Changing a minibinder against a DUF4625 domain-containing protein from Butyricimonas

Target sequence: MKKVYWIVSCLLLVVITQAGCQDVTVGFLDTRHAAYAPDSMIVKAVLDPDDDAYQIKFKIPWQSGEIEGVEGTNPVKYTIRNVRSEHPEVVTQFRMSGRGRVELSWDHTVPTGRYVIDMRIANEGHFCDLDSIFTIIVR

Starting binder: NHHLSQEEIDARMAREYKVILLRAARYMRANGVDIDALERELNDPNLTLDDARRIYSQAQQLPPREKKLFDEAVERQKADDRARQQQ

Computed backbone of the complex, before any changes:
């Protein structure tokens, strides 16, 4: 009977130490359902002084919605990996803020065309790359 | 005015822009939309110009009826501005 208590006590100590270590180091990132809704945005190449008077006056950027369906241990970072288009020289004009909000300045110089966003979602210890996740149409 | 600092220019723009957004929100309320959360955000004394810009941009993602009401309110404000400029 004394040997059984000793063995049970040792097993409980091992379990406790294993659970403690796992709890400290365990995080997660789940992007299986990650998507924008809508998954595209129309941007004007040239603003009209009358129709777009407030966008010009207040310098309102073109902004997407935030990406949905992302869960993970904070902090979570959202970055543009690439902007695929016929105009690679303008890729640096595309910015990301918040939870995957894609932005172009009100005074951007991006030519008419299609711009396909590839992004990375990452936290401590995890990342996921999402290709063709959002499309910007400049026209 | 070339004598104003950028901070003073931004503050003036934020106040003007807040008025436009509040008018649009109240037009939407008059047409049956619940704007209590939006009005609380717009009346936050810490509202920045970038906050107001974000709110306007997000209005473009509203459900179709609400977006239409917002756009109508904005077009009415622009028409009023043009009328004042022609005097």
């Amino acid at each position: 009977m004394k040997k059984v208590y000793w063995i049970v006590s040792c097993l409980l100590l091992v379990v406790i130490t294993q659970a403690g270590c796992q709890d400290v180091t365990v995080g997660f990132l789940d992007t299986r359902h990650a998507a924008y809704a809508p998954d595209s945005m129309i941007v004007k190449a040239v603003l009209d002084p009358d129709d777009d008077a407030y966008q010009i006056k207040f310098k309102i950027p073109w902004q997407s919605g935030e990406i949905e369906g992302v869960e993970g241990t904070n902090p979570v970072k959202y970055t543009i990996r690439n902007v695929r288009s016929e105009h690679p020289e303008v890729v640096t004009q595309f910015r990301m803020s918040g939870r995957g909000r894609v932005e172009l300045s009100w005074d951007h110089t991006v030519p008419t065309g299609r711009y396909v966003i590839d992004m990375r979602i990452a936290n401590e210890g995890h990342f996921c790359d999402l290709d063709s996740i959002f499309t910007i149409i400049v026209r | 005015n070339h004598h104003l600092s950028q901070e003073e220019i931004d503050a003036r723009m934020a106040r003007e822009y807040k008025v436009i957004l509040l008018r649009a929100a109240r037009y939407m309320r008059a047409n049956g939309v619940d704007i209590d959360a939006l009005e609380r955000e717009l009346n936050d004394p810490n509202l920045t110009l970038d906050d107001a810009r974000r709110i306007y941009s997000q209005a473009q993602q509203l459900p179709p009826r609400e977006k239409k009401l917002f756009d109508e309110a904005v077009e009415r404000q622009k028409a009023d501005d043009r009328a004042r400029q022609q005097q």

Every structure and outcome here comes from computational prediction, and none has been checked by experiment.

Step 1. Y56L puts leucine in place of Tyr56, which sits on the binder's third helix and rests against Ile60 in a target loop. The variant ranks worse than the starting design, which remains the running best. The prediction no longer places the binder reliably. Leucine is hydrophobic too, so the likely loss is the reach and broad face of the aromatic ring.

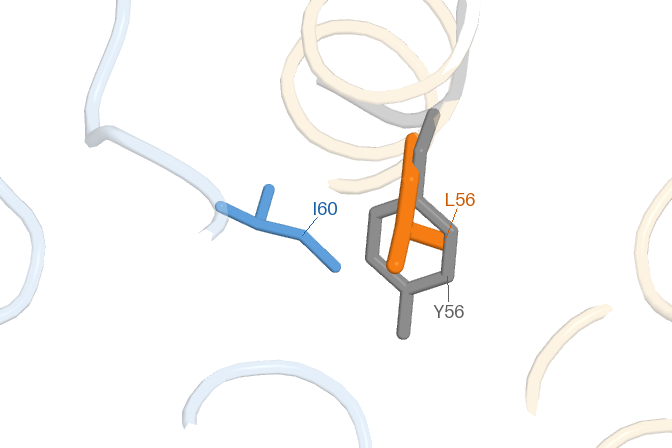
Y56L beside target Ile60, with the old side chain in gray, the new one in orange and the target in blue. Each close-up shows one of several predicted models, with close polar atoms joined by dashes; the description keeps to bonds found in a majority of the models.

Step 2. Gln61, further along the binder's third helix, only grazes target Pro38, and Q61W makes it a tryptophan. This ranks far worse, and the binder's placement becomes uncertain. A lightly engaged position need not have room to spare, and the large, rigid indole may be more than this one can accommodate.

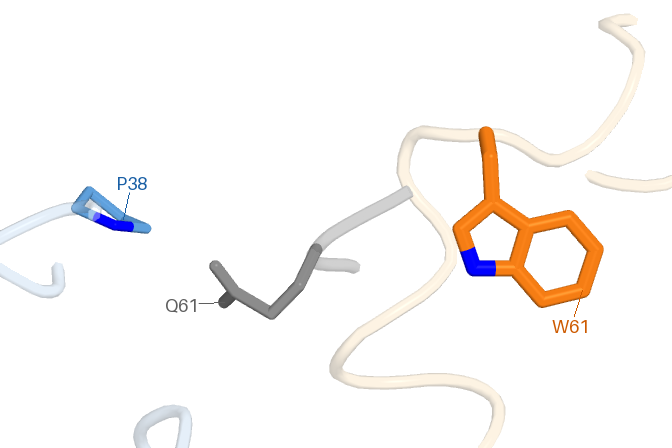
Q61W near target Pro38, with the variant laid onto the earlier design's pose.

Step 3. On the binder's fourth helix, Lys78 lies against target Tyr54 and hydrogen-bonds to the backbone of target Asp51. K78A cuts it back to a methyl group. The ranking hardly moves, and the change is not kept. The Asp51 bond is gone, but the alanine still touches Tyr54, and the binder's backbone at both 77 and 78 now hydrogen-bonds to that tyrosine. Binder Arg82 also reaches target Asp50 and bonds to its backbone. These new contacts may make up for the lysine.

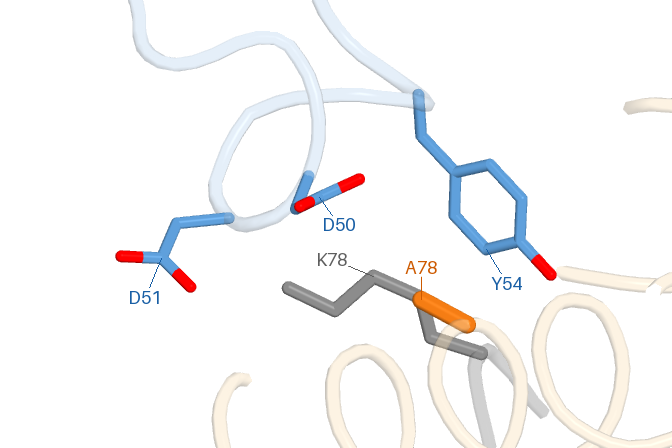
K78A with target Asp50, Asp51 and Tyr54.

Step 4. V74I adds a carbon to binder Val74, another fourth-helix residue in contact with target Tyr54. The design ranks about level with the running best, so valine stays. Isoleucine meets the same ring, and elsewhere binder Arg54 comes to rest on target Arg101. Either branched hydrophobic side chain seems adequate here.

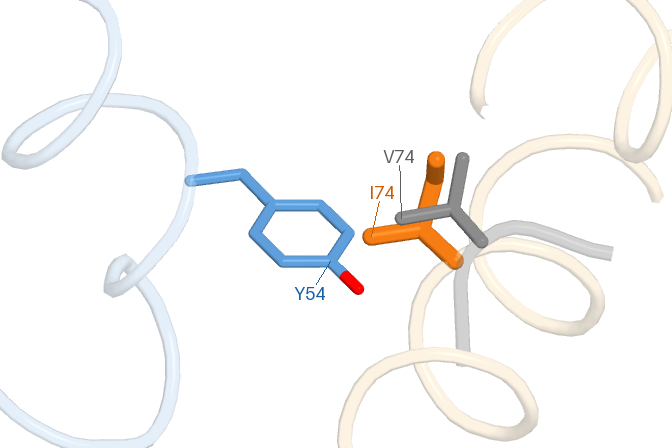
V74I next to target Tyr54.

Step 5. Leu47 lies in a binder loop and has no consistent contact with the target. With L47F, the ranking is essentially unchanged, and leucine is retained. The phenylalanine finds no regular partner either, so its extra hydrophobic surface presumably has nothing to contribute to the interface.

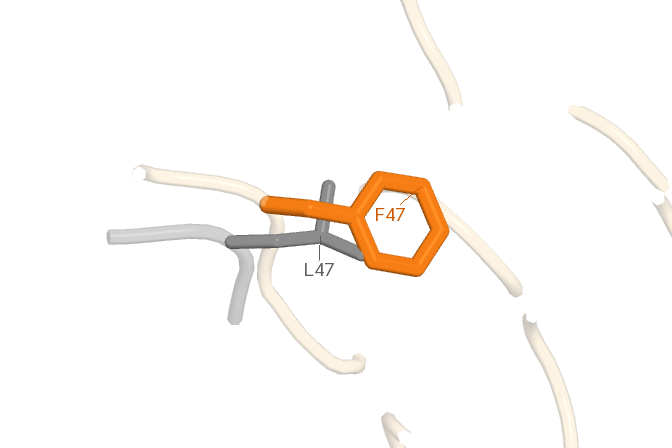
L47F, with no target residue close enough to be drawn.

Step 6. Ser57, on the binder's third helix, hydrogen-bonds to the backbone of target Pro61 and touches target Gln63. S57Q substitutes a longer polar side chain. It ranks worse and leaves the prediction unsure where the binder sits. A serine that reaches the target's backbone must be close to that loop, so glutamine may simply be too long for the gap.

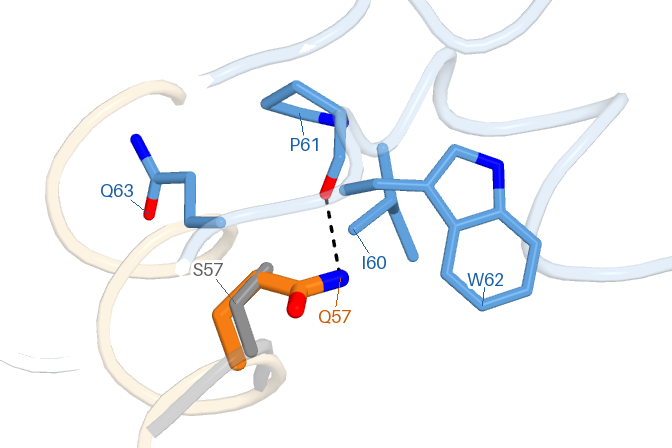
S57Q against target Ile60, Pro61, Trp62 and Gln63.

Step 7. R54E reverses the charge of binder Arg54, a third-helix residue that just brushes target Gln63. The result ranks much the same as the running best and is set aside. The glutamate makes glancing contact with target Gln63 and Arg101. An acid near an arginine looks attractive, but no salt bridge forms, which may be why the reversal gains nothing.

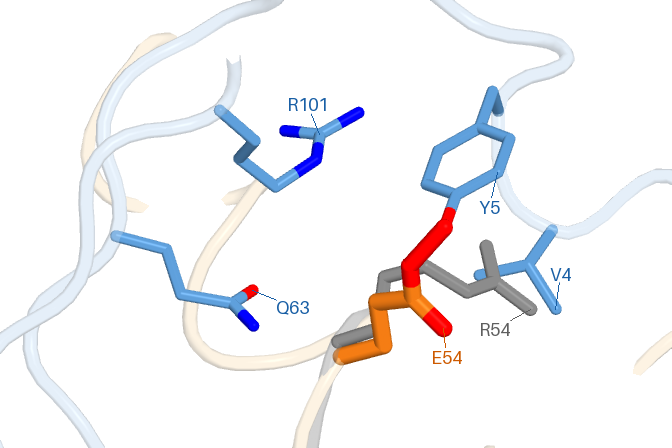
R54E with target Val4, Tyr5, Gln63 and Arg101.

Step 8. From the third helix, binder Arg53 lies along target Lys59, Ile60 and Pro61 and hydrogen-bonds to the backbone of target Phe58 and Lys59. R53K keeps the charge but removes the guanidinium group. There is no real difference in ranking, and arginine stays. Lysine loses the backbone bonds yet still covers Ile60 and Pro61. Meanwhile binder Arg54 meets target Arg101, binder Gln60 meets target Trp62, and binder Glu75 comes near the similarly charged target Asp51. The hydrogen bonds appear dispensable, or else the rearrangement offsets their loss.

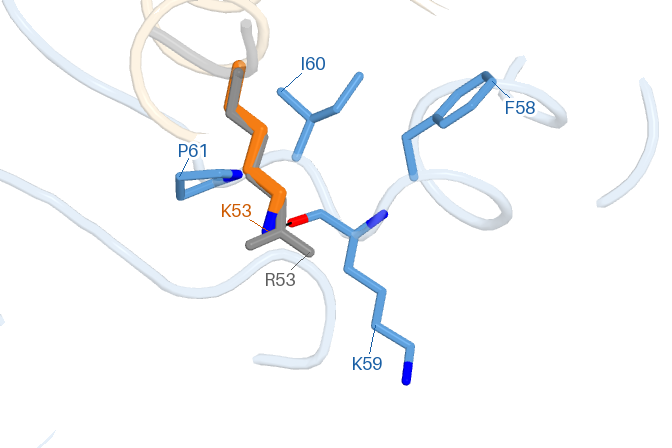
R53K alongside target Phe58, Lys59, Ile60 and Pro61.

Step 9. Q61M returns to binder Gln61, with its faint touch on target Pro38, and installs methionine. This variant ranks on a par with the running best and is not carried forward. Methionine settles against target Pro38 and Ser64, though the closer contact brings no advantage. It is unbranched and flexible, much like glutamine, which suggests that tryptophan's trouble was shape and bulk more than hydrophobicity.

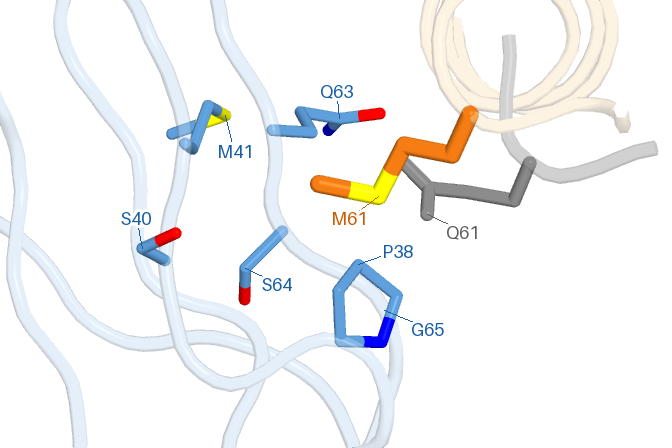
Q61M among target Pro38, Ser40, Met41, Gln63, Ser64 and Gly65.

Step 10. S57A removes the hydroxyl through which binder Ser57, beside target Gln63, bonds to the backbone of target Pro61. The ranking holds about steady, and the running best keeps its serine. Alanine still touches Gln63 but cannot make the bond. Taken with the glutamine result, this implies that being small matters more here than being polar.

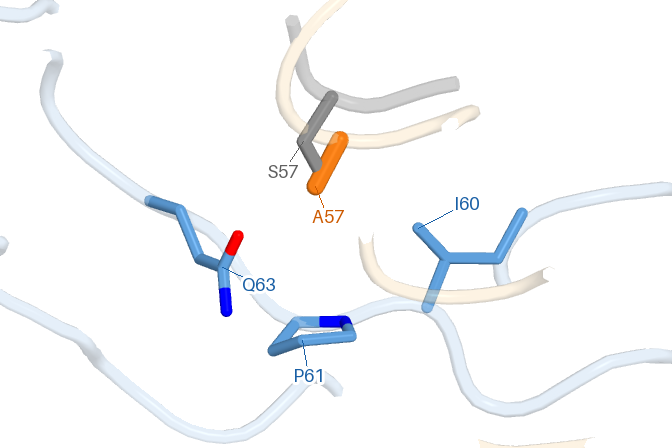
S57A with target Ile60, Pro61 and Gln63.

Step 11. Binder Gln77 leans on target Tyr54 from the fourth helix, and Q77N shortens it by a methylene. The design ranks neither better nor worse to any clear degree, so glutamine remains. Asparagine hydrogen-bonds to the tyrosine instead of lying against it, apparently an even trade.

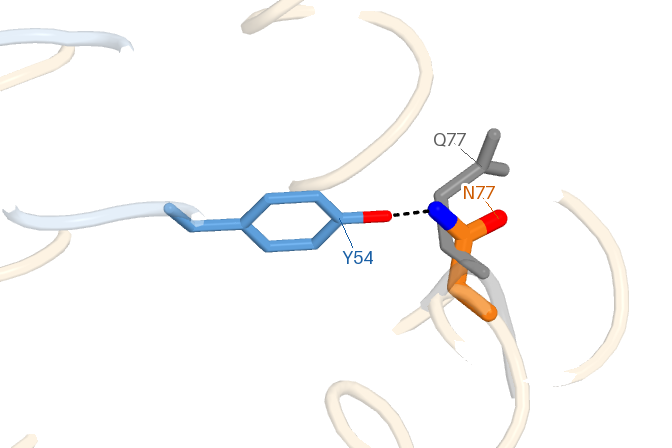
Q77N beside target Tyr54.

Step 12. Ile20, on the binder's first helix, contacts both Tyr54 and Phe58, which lie a turn apart on a target helix. I20W replaces it with tryptophan. That ranks worse, and no dependable arrangement of the complex emerges. Isoleucine probably fits closely against the two rings, leaving too little space for an indole.

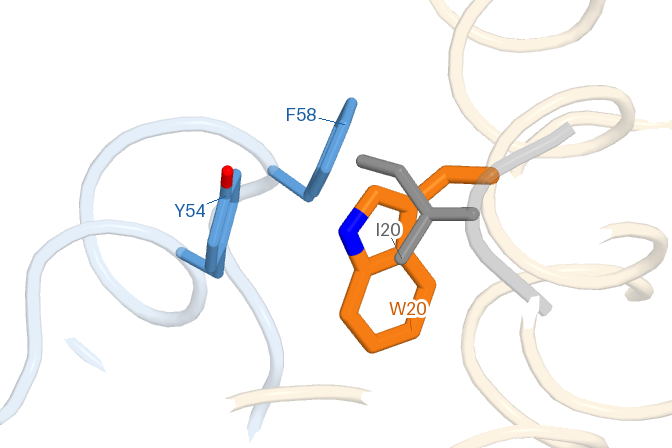
I20W with target Tyr54 and Phe58.

Step 13. I20G takes the side chain away from binder Ile20, the same contact with target Tyr54 and Phe58. It too ranks worse, again without a well-defined complex. Glycine would leave the rings uncovered and also tends to destabilize a helix. With both size extremes disfavored, the position seems to need a medium-sized hydrophobic residue.

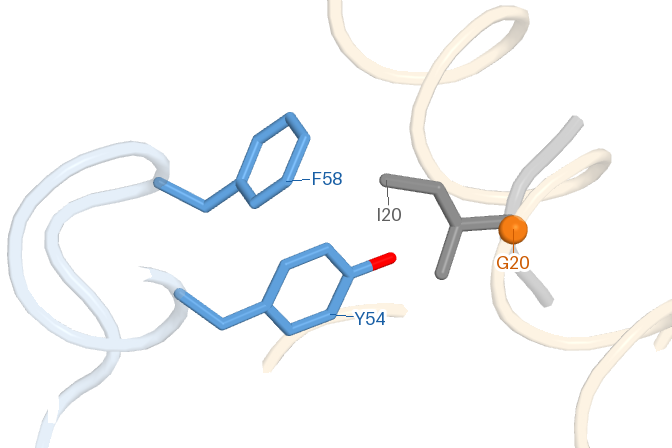
I20G with target Tyr54 and Phe58.

Step 14. Earlier on the binder's first helix, Met13 lies against target Phe58. M13I exchanges it for isoleucine. The variant ranks worse than the running best, which is still the starting design, and its position on the target is uncertain. Since both residues are hydrophobic, shape is the likelier cause: isoleucine branches next to the backbone and cannot bend as a long, straight chain can.

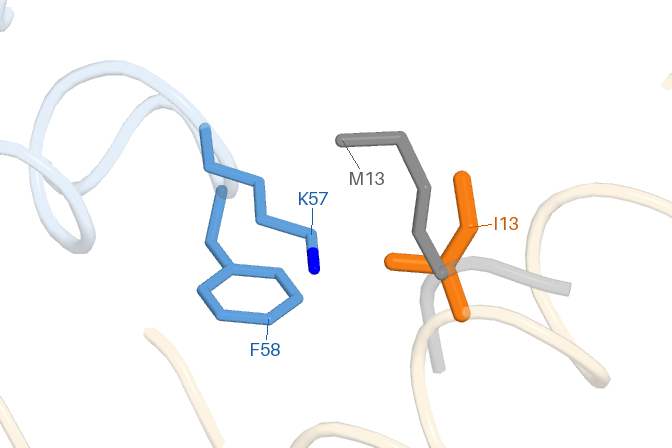
M13I near target Lys57 and Phe58.

Step 15. A24I enlarges binder Ala24, a first-helix residue with no regular contact on the target. This ranks better and becomes the running best. The isoleucine has no regular target contact either, though the backbone of binder Gln77 gains a hydrogen bond to target Tyr54. That bond also appeared in step 3 without a benefit, so the contacts do not really explain the result. Firmer packing among the binder's own helices is one possibility.

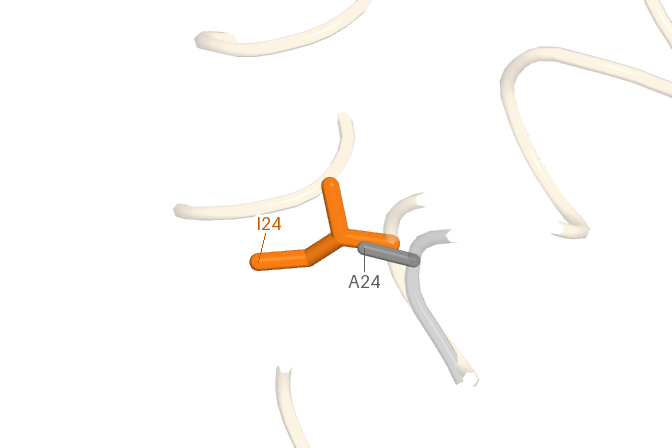
A24I, with no target residue near enough to be drawn.

Step 16. In the design carrying A24I, M13K puts lysine in place of binder Met13, the neighbor of target Phe58. The new design ranks better and takes over as the running best. Lysine only skims Phe58, and the new contacts arise on the third helix: binder Gln60 hydrogen-bonds to target Gln55 and rests on Trp62, while binder Gln61 meets Met41 on a target strand. A looser hold at position 13 may let the binder settle slightly differently. Lysine shares methionine's flexible, unbranched shape, which fits the reading of step 14, although isoleucine was tried without A24I.

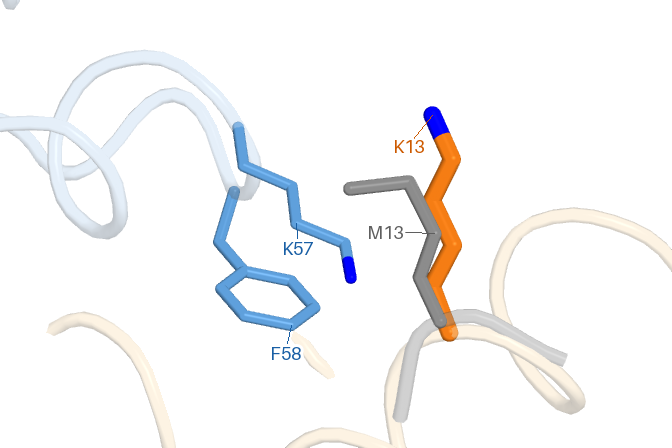
M13K near target Lys57 and Phe58.

Step 17. Binder Tyr17, on the first helix, touches target Phe58 and Ile60. Y17L turns it into leucine, on top of A24I and M13K. Leucine ranks better, and this design is now the running best. It touches the same residues, so the contacts alone do not account for the gain. A compact side chain with no hydroxyl to bury may suit this nonpolar patch more closely.

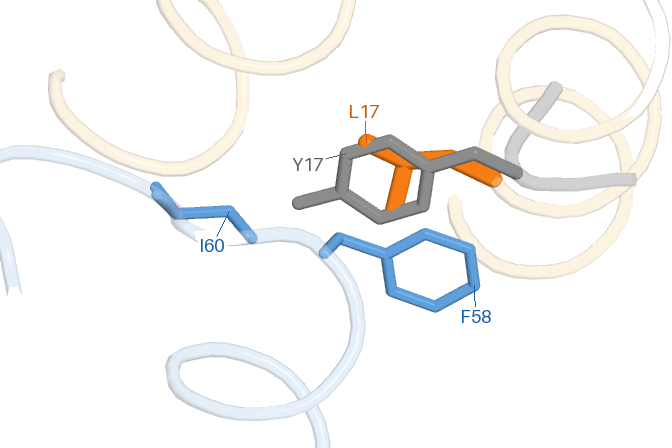
Y17L against target Phe58 and Ile60.

Step 18. Binder Gln61 now rests on target Met41, and Q61F replaces it with phenylalanine. The design ranks far worse, so the running best stands. The prediction cannot settle on a placement for the binder. Aromatic rings often pair well with methionine, but phenylalanine repeats the behavior of tryptophan here, suggesting that the site accepts a flexible chain and has no room for a rigid ring.

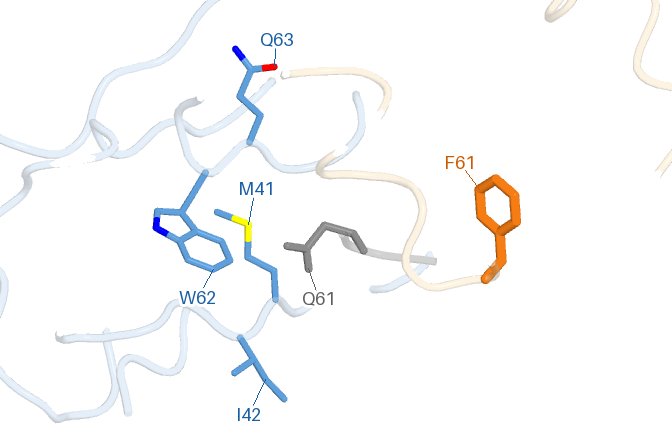
Q61F with target Met41, Ile42, Trp62 and Gln63, the variant laid onto the earlier design's pose.

The best design overall is the one from step 17, which carries M13K, Y17L and A24I. It ranks far better than the start, and its interface is predicted with confidence.

Final binder: NHHLSQEEIDARKARELKVILLRIARYMRANGVDIDALERELNDPNLTLDDARRIYSQAQQLPPREKKLFDEAVERQKADDRARQQQ

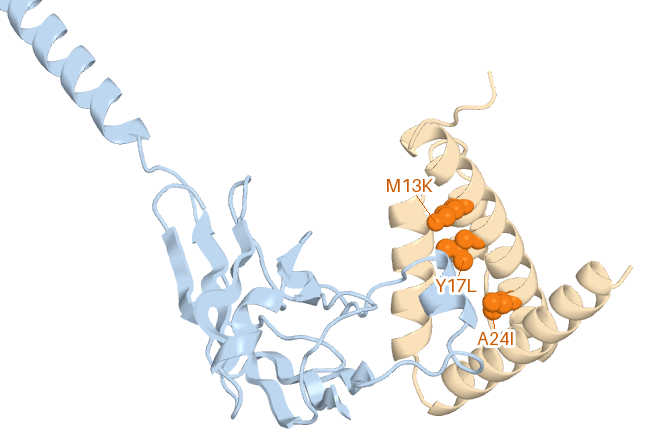
The whole final complex, with the target in pale blue, the binder in pale orange and the side chains that differ from the start as orange spheres.

The predictions favor a binder that covers the target's Tyr54, Phe58 and Ile60 with well-fitted hydrophobic side chains. On the binder, that means isoleucine at 20, leucine in preference to tyrosine at 17, and tyrosine in preference to leucine at 56. The fourth helix adds to the cover on target Tyr54 through positions 74, 77 and 78, each of which tolerates the substitution tried. Binder Asp81 hydrogen-bonds to that tyrosine and binder Glu16 forms a salt bridge with target Lys57, though neither was varied.

Around this core, the predictions favor a small residue at binder position 57, facing the target loop, and flexible, unbranched chains at 13 and 61, with lysine ranking best at 13. Isoleucine at 24 helps without a steady target contact. Individual polar contacts seem to matter less than fit, since the side-chain hydrogen bonds from binder positions 53, 57 and 78 can each be lost at no clear cost. The changes to avoid in the binder are aromatic rings at 61, tryptophan or glycine at 20, glutamine at 57, isoleucine at 13 and leucine at 56.